Interviewer: The target is a putative nickel-responsive regulator from the PVC group: MSELVRFTVSIEQPLFEQLENLVESSEYANRSEFIRDLIRSKVVAQEWQTDKVLLGTISILYDHHARGLSERLIHHQHHFCGSVMATTHVHLDEHLCAEMIMVRGRGKEISALVDRLGREKGVYHSSLAAGTTGDAVVQSEHGSGAHHKH

The starting binder is: MKKFIFDFDLEEFRKFLKEQGIKSNKEIFALLNKGLQQFANVLSNTEVIPSEVKKLSDNSLLSSITSLDGSIQLTQKITIEDDRIRIEIDIKRN

A model of the two together, with the target as the first chain:
């Protein structure tokens, strides 16, 4: 019994319904197994600060008419010490583009890429999902100082 | 509507994921679905509906995400084959 701990949590009803839907539509045998894997994913996210090679997904939202921005975004990706494995590109309207960029590299290098992309003028959002099922948004500082143009 | 197809060498991809402690198809599917969910949140001006996941087989998964106003729909089909992992992403704007 010393290897297992039981505890209780209280969560909002809508969140609990989302949890049950996720478990039901997954290959996890039960809720406990699903929750344990979520916790392991958070542990992996903490290890993001290590020098292990990781897989991450970067999401950016930017003004594709901003002068030189597309070239600077490509420049950062080309000089990334890891690998850009795949990208998807969506024009949302005349000015807005979103990209999903799948990368492989060391956590510090990936975090630096997210930061470089997010600091470019005209980039409205930059975030990172990394590890297994962990929440990598904890590692990114999105849009600090970003202000809407009048 | 935009469709993207990516192919990755299975042995190289599996070796890479093993370094992260990922050993099962279930874990691979969860990792890739998390990326899609985050991207959907970036695309939408409104809240998104949590992913609806449909297991097509032991080696294939379909995930769907729709914004609350129905303006954006994303689907991701992941197929693990003998020598590759294929990721198909469909992005629809209404």
């Amino acid at each position: 019994m010393s290897e297992l701990v039981r505890f209780t949590v209280s969560i909002e009803q809508p969140l609990f319904e989302q949890l049950e839907n996720l478990v039901e539509s997954s290959e996890y045998a039960n809720r406990s197994e699903f929750i344990r894997d979520l916790i392991r994913s958070k542990v992996v996210a903490q290890e993001w600060q290590t020098d292990k090679v990781l897989l991450g997904t970067i999401s950016i939202l930017y003004d594709h008419h901003a002068r030189g921005l597309s070239e600077r975004l490509i420049h950062h990706q080309h000089h990334f010490c890891g690998s850009v494995m795949a990208t998807t590109h969506v024009h949302l309207d005349e000015h807005l583009c979103a990209e999903m960029i799948m990368v492989r590299g060391r956590g510090k290098e990936i975090s630096a890429l997210v930061d470089r992309l997010g600091r470019e003028k005209g980039v409205y959002h930059s975030s990172l999902a990394a590890g297994t099922t962990g929440d990598a948004v904890v590692q990114s500082e999105h849009g600090s100082g970003a202000h809407h143009k009048h | 509507m935009k469709k993207f197809i990516f192919d990755f060498d299975l042995e190289e991809f599996r070796k890479f994921l093993k370094e992260q402690g990922i050993k099962s198809n279930k874990e691979i599917f969860a990792l890739l679905n998390k990326g899609l969910q985050q991207f959907a949140n970036v695309l939408s001006n409104t809240e998104v509906i949590p992913s609806e996941v449909k297991k097509l087989s032991d080696n294939s998964l379909l995930s769907s995400i729709t914004s609350l106003d129905g303006s954006i729909q994303l689907t991701q089909k992941i197929t693990i084959e003998d020598d590759r992992i294929r990721i198909e992403i469909d992005i629809k704007r209404n």

Designer: All structures and binding outcomes here are computed predictions, not measurements.

Interviewer: Take p.Phe6Leu/p.Lys34Arg/p.Leu43Trp. Binder Phe6 lies against target strand residues Ala86 to Thr88, Lys34 grazes the target, and Leu43 meets target Val90 and Leu92. Is the predicted effect on affinity enhancing, neutral or detrimental?

Designer: Detrimental, so the starting binder remains the template. No reliable bound arrangement emerges to explain why.

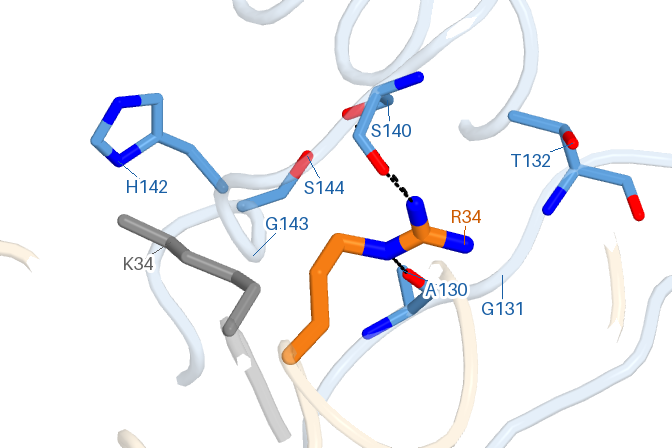
The p.Lys34Arg change, old side chain gray and new orange, with target residues including Ala130, Gly131 and Thr132 in blue. The close-ups each come from a single predicted structure, whose polar contacts are dashed; the text counts only contacts that most of the models share.

Interviewer: Binder Phe16 touches target Val53 to Leu55 and Arg104, Ile91 meets target Val90, and Arg93 hydrogen-bonds to the target backbone at His91 and Leu92. With p.Phe16Trp/p.Ile91Tyr/p.Arg93Glu, is modelled binding tightened or loosened?

Designer: Loosened, by the look of it. The mutant's placement is too uncertain to blame any one change.

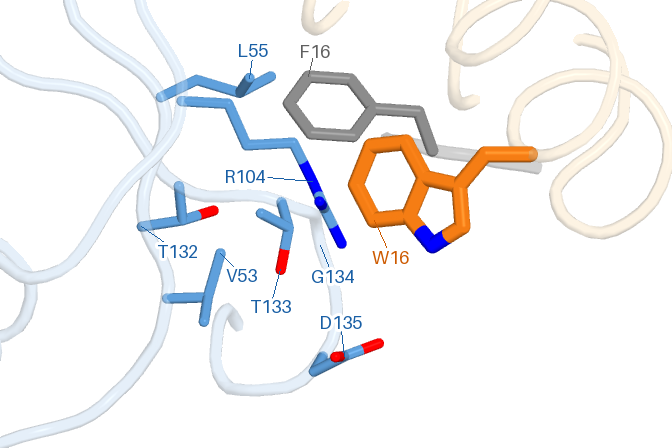
The p.Phe16Trp change with target Val53, Leu55 and Arg104.

Interviewer: In the binder's second helix, Leu31 touches target Leu55 and Gly131, while Gln38 hydrogen-bonds to target Thr57, Ser59, Ser127 and Ala129. Binder loop residue Asn45 has no lasting contact. Does p.Leu31Phe/p.Gln38Asn/p.Asn45Gly bind more tightly than the template?

Designer: Yes, more tightly in the prediction, and it becomes the template. The binder shifts, Phe31 adds target Gly56, and the shorter Asn38 hydrogen-bonds to target Ser59 and Ser127. The ring may fill its site better, though this mutant cannot apportion credit.

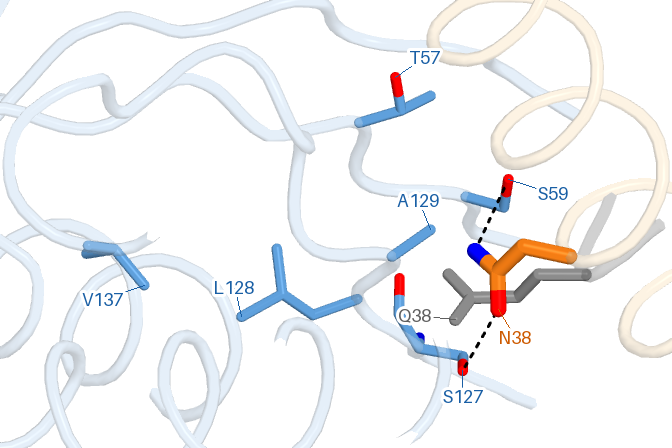
The p.Gln38Asn change with target Thr57, Ser59, Ser127 and Ala129.

Interviewer: Binder Phe13 rests on target Leu55 and Met85, Val42 on target Ser59 to Leu61, and Gly45 has no steady partner. How would you classify p.Phe13Tyr/p.Val42Ser/p.Gly45Gln?

Designer: Detrimental to predicted affinity. Making two packing residues more polar may be costly, but there is no dependable structure to check.

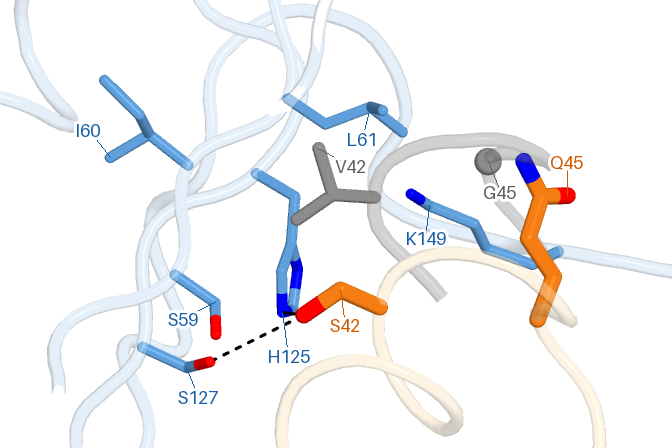
The p.Val42Ser/p.Gly45Gln changes with target Ser59, Ile60 and Leu61.

Interviewer: Binder Phe6 now touches target Thr88, and Gln20, in the first helix, skims target Thr133 to Asp135. Does p.Phe6Met/p.Gln20Met tighten or loosen binding?

Designer: The prediction is tighter, and both changes join the template. Met6 reaches target Ala86 to Thr88 and Met102, while Met20 meets target Val53 and Leu54. Flexible, nonpolar side chains plausibly follow these strands better, though either change could be responsible.

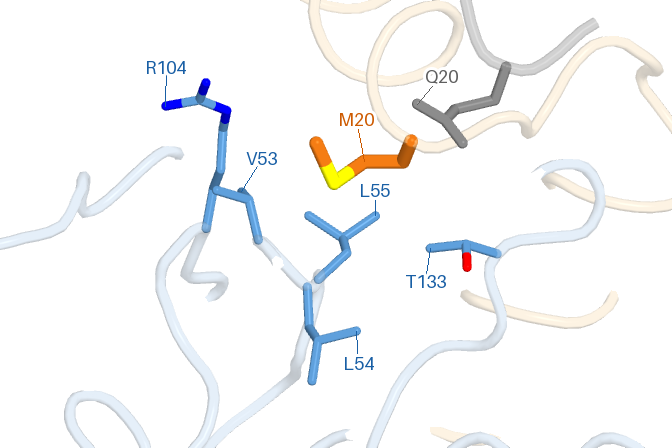
The p.Gln20Met change with target Val53, Leu54 and Leu55, the old binder overlaid on the new pose.

Interviewer: Binder Gly35, in the second helix, just brushes target Thr57, Ser59, Met100 and Ala129. Is p.Gly35Gln expected to bind more tightly than the template?

Designer: No, far less tightly. Gln35 hydrogen-bonds to target Thr57, but binder Phe31 loses target Gly56, and packing changes around binder Met6 and Phe13. The added bulk probably keeps the helix from sitting close.

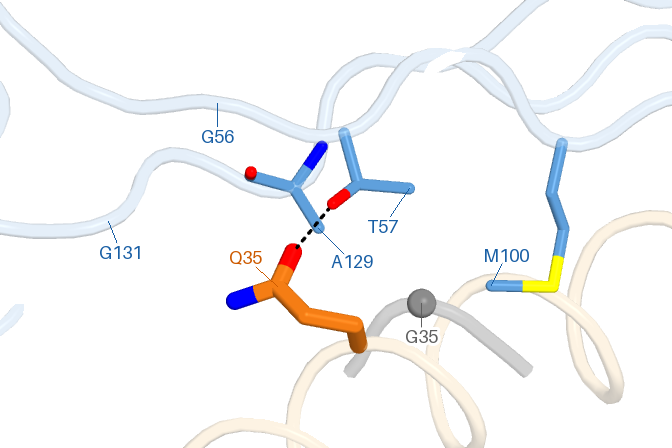
The p.Gly35Gln change with target Gly56, Thr57 and Met100.

Interviewer: Binder Ile5 grazes target Thr88, Asn38 bonds to target Ser59 and Ser127, and Ile89 grazes target Met100. Is p.Ile5Pro/p.Asn38Ser/p.Ile89Gln enhancing, neutral or detrimental?

Designer: Strongly detrimental to computed affinity. Ser38 bonds only to target Ser127, and binder Lys2 loses its bond to the target His91 backbone. Serine may be too short, and proline, lacking a backbone NH, may disturb the first strand.

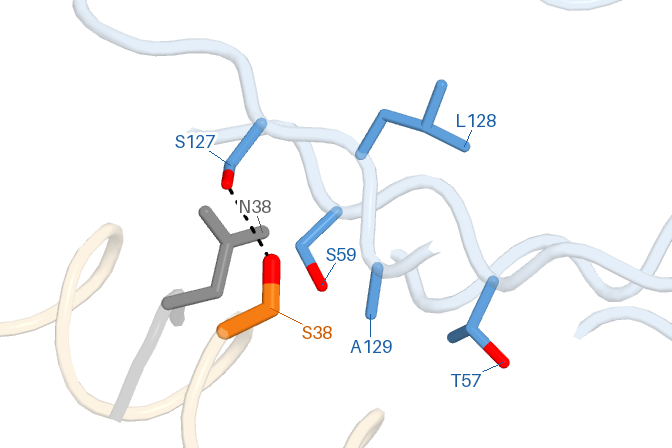
The p.Asn38Ser change with target Ser59, Ser127 and Ala129.

Interviewer: Binder Phe29 has no lasting contact, while Asn38 holds those two target serines. With p.Phe29Ile/p.Asn38Tyr, is binding tightened or loosened?

Designer: Greatly loosened, as modelled. Tyr38 lies against target Leu128 and Ala129 without those hydrogen bonds, and binder Phe31 loses target Gly56. This polar site seems ill suited to a large ring, although Ile29 could contribute.

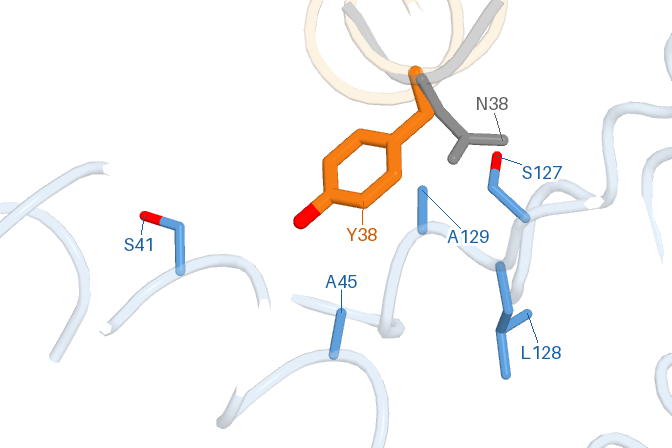
The p.Asn38Tyr change with target Ser127, Leu128 and Ala129, the old binder overlaid on the new pose.

Interviewer: Binder Phe31 covers target Leu55, Gly56 and Gly131. Does p.Phe31Leu bind more tightly than the template?

Designer: No, less tightly by prediction. Leucine keeps only target Leu55. This lone reversal supports phenylalanine here, probably because a flat ring fits over the backbone that glycines leave exposed.

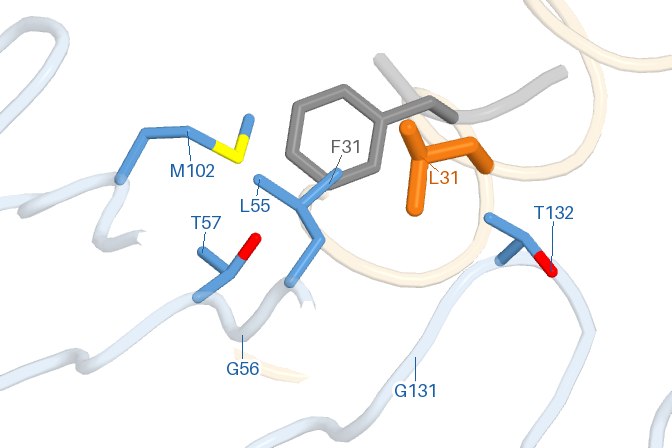
The p.Phe31Leu change with target Leu55, Gly56 and Gly131.

Interviewer: Binder Phe4, in the first strand, touches target Thr88 and Val90. How would you classify p.Phe4Met?

Designer: Enhancing for predicted affinity, and it enters the template. Met4 adds target His89 and Met100. Binder Ile5 gains a backbone hydrogen bond to target Thr88, and Ile89 settles against target Met100, though binder Val42 loses some packing. A slimmer side chain may let the strands draw together.

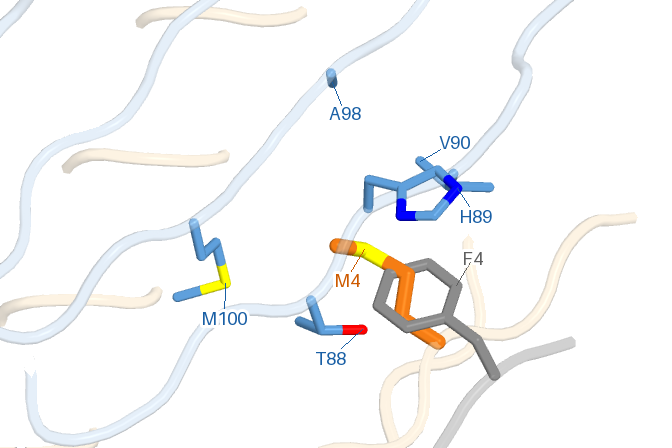
The p.Phe4Met change with target Thr88, His89, Val90 and Met100.

Interviewer: Binder Phe16, in the first helix, now meets target Met85 and Arg104. Binder Asn41 skims target His125, and binder Val53 has no steady partner. Does p.Phe16Ala/p.Asn41Arg/p.Val53Arg bind more tightly than the template?

Designer: Yes, as computed, and all three are kept. Ala16 touches target Leu55, Met85 and Arg104. Binder Met20 trades target Val53 for Gly131, and binder Asn38 loses its bond to target Ser59. Alanine may let the helix nestle closer, but the arginines, despite lacking stable contacts, cannot be discounted.

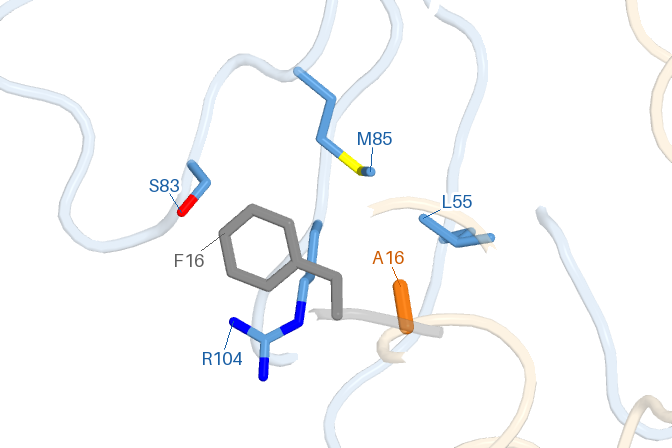
The p.Phe16Ala change with target Leu55, Met85 and Arg104.

Interviewer: Binder Lys34 and Gly35 both brush target Ala129, while Phe39 rests on target Ser59, Ala98 and Met100. With p.Lys34Val/p.Gly35Gln/p.Phe39Leu, is modelled binding tightened or loosened?

Designer: Loosened, it appears. Gln35 bonds to target Thr57, Leu39 keeps only target Met100, and binder Phe31 loses target Gly56 and Met102. Crowding by glutamine and reduced packing by leucine could both matter.

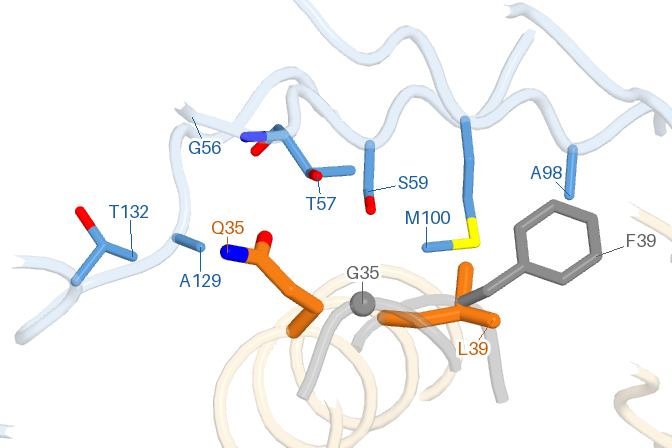
The p.Gly35Gln/p.Phe39Leu changes with target Thr57, Ser59, Ala98 and Met100.

Interviewer: Binder Lys15 has no lasting contact, and Gly35 lies near target Thr57. Is p.Lys15Glu/p.Gly35Gln predicted to bind more tightly than the template?

Designer: No, less tightly. Gln35 again bonds to target Thr57 while binder Phe31 loses the same contacts, suggesting that the bond cannot repay the disturbed packing.

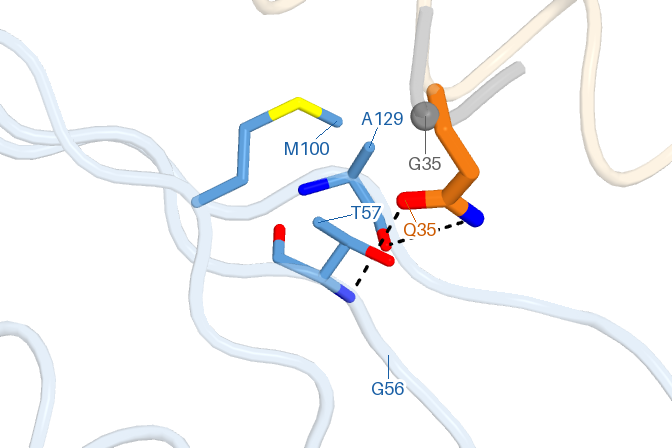
The p.Gly35Gln change with target Gly56, Thr57 and Ala129.

Interviewer: Binder Gly35 grazes target Ser59 and Met100, and binder Phe39 presses against both. Is p.Gly35Gln/p.Phe39Leu enhancing, neutral or detrimental?

Designer: Detrimental to expected affinity. Gln35 contacts target Thr57 and Met100, but Leu39 misses target Ser59 and Ala98, and binder Phe31 again loses packing. So this pair is unfavorable even with binder Lys34 intact.

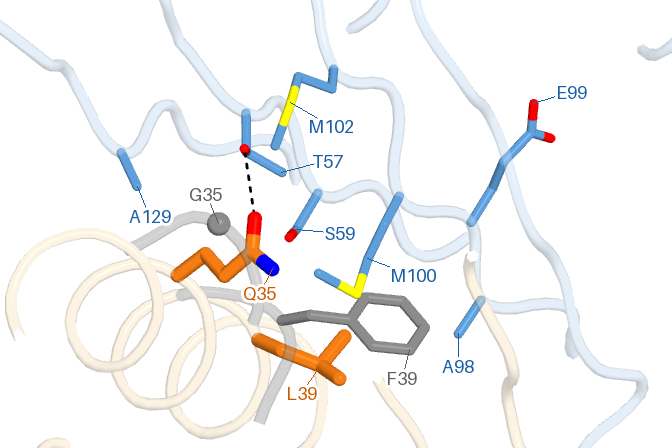
The p.Gly35Gln/p.Phe39Leu changes with target Thr57, Ala98, Met100 and Met102.

Interviewer: Binder Lys34 skims target Ala129 and Ala130, and binder loop residue Leu68 has no steady partner. With p.Lys34Val/p.Leu68Lys, is predicted binding tightened or loosened?

Designer: Seemingly neither, so the template stays. Val34 meets target Gly134, while binder Asn38 loses packing against target Ser127. These small differences may cancel.

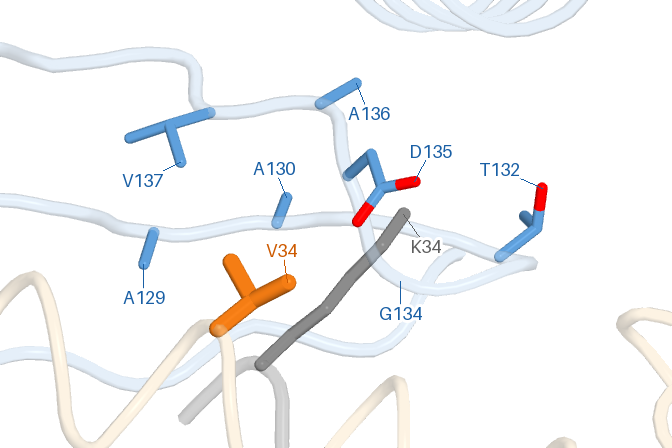
The p.Lys34Val change with target Ala129, Ala130 and Gly134.

Interviewer: Which design comes out best?

Designer: The one carrying p.Phe4Met/p.Phe6Met/p.Phe16Ala/p.Gln20Met/p.Leu31Phe/p.Gln38Asn/p.Asn41Arg/p.Asn45Gly/p.Val53Arg. It is predicted to be far better than the start, with a confidently modelled interface: MKKMIMDFDLEEFRKALKEMGIKSNKEIFAFLNKGLQNFARVLSGTEVIPSERKKLSDNSLLSSITSLDGSIQLTQKITIEDDRIRIEIDIKRN

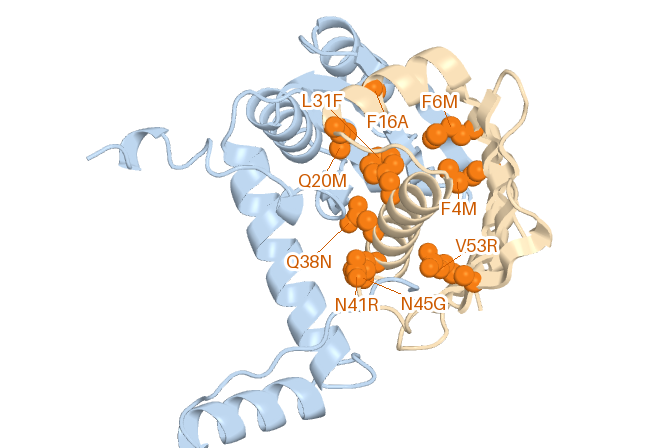
The final complex, target pale blue and binder pale orange, with side chains that differ from the start as orange spheres.

Interviewer: What does this target want from a binder?

Designer: The predictions favor close, mostly nonpolar packing across its strands. Single changes support flexible methionine at binder position 4, against target Thr88 to Val90 and Met100; phenylalanine at 31, over target Leu55, Gly56 and Gly131; and glycine at 35.

Grouped changes suggest, less firmly, methionines at binder positions 6 and 20, alanine at 16, and asparagine at 38 to hydrogen-bond with target Ser127. They also favor keeping the packing of binder Phe13, Phe39 and Val42.

The predictions disfavor glutamine at binder position 35 despite its hydrogen bond, and leucine at 31. Serine or tyrosine at 38 and proline at 5 also look risky, though none appears alone.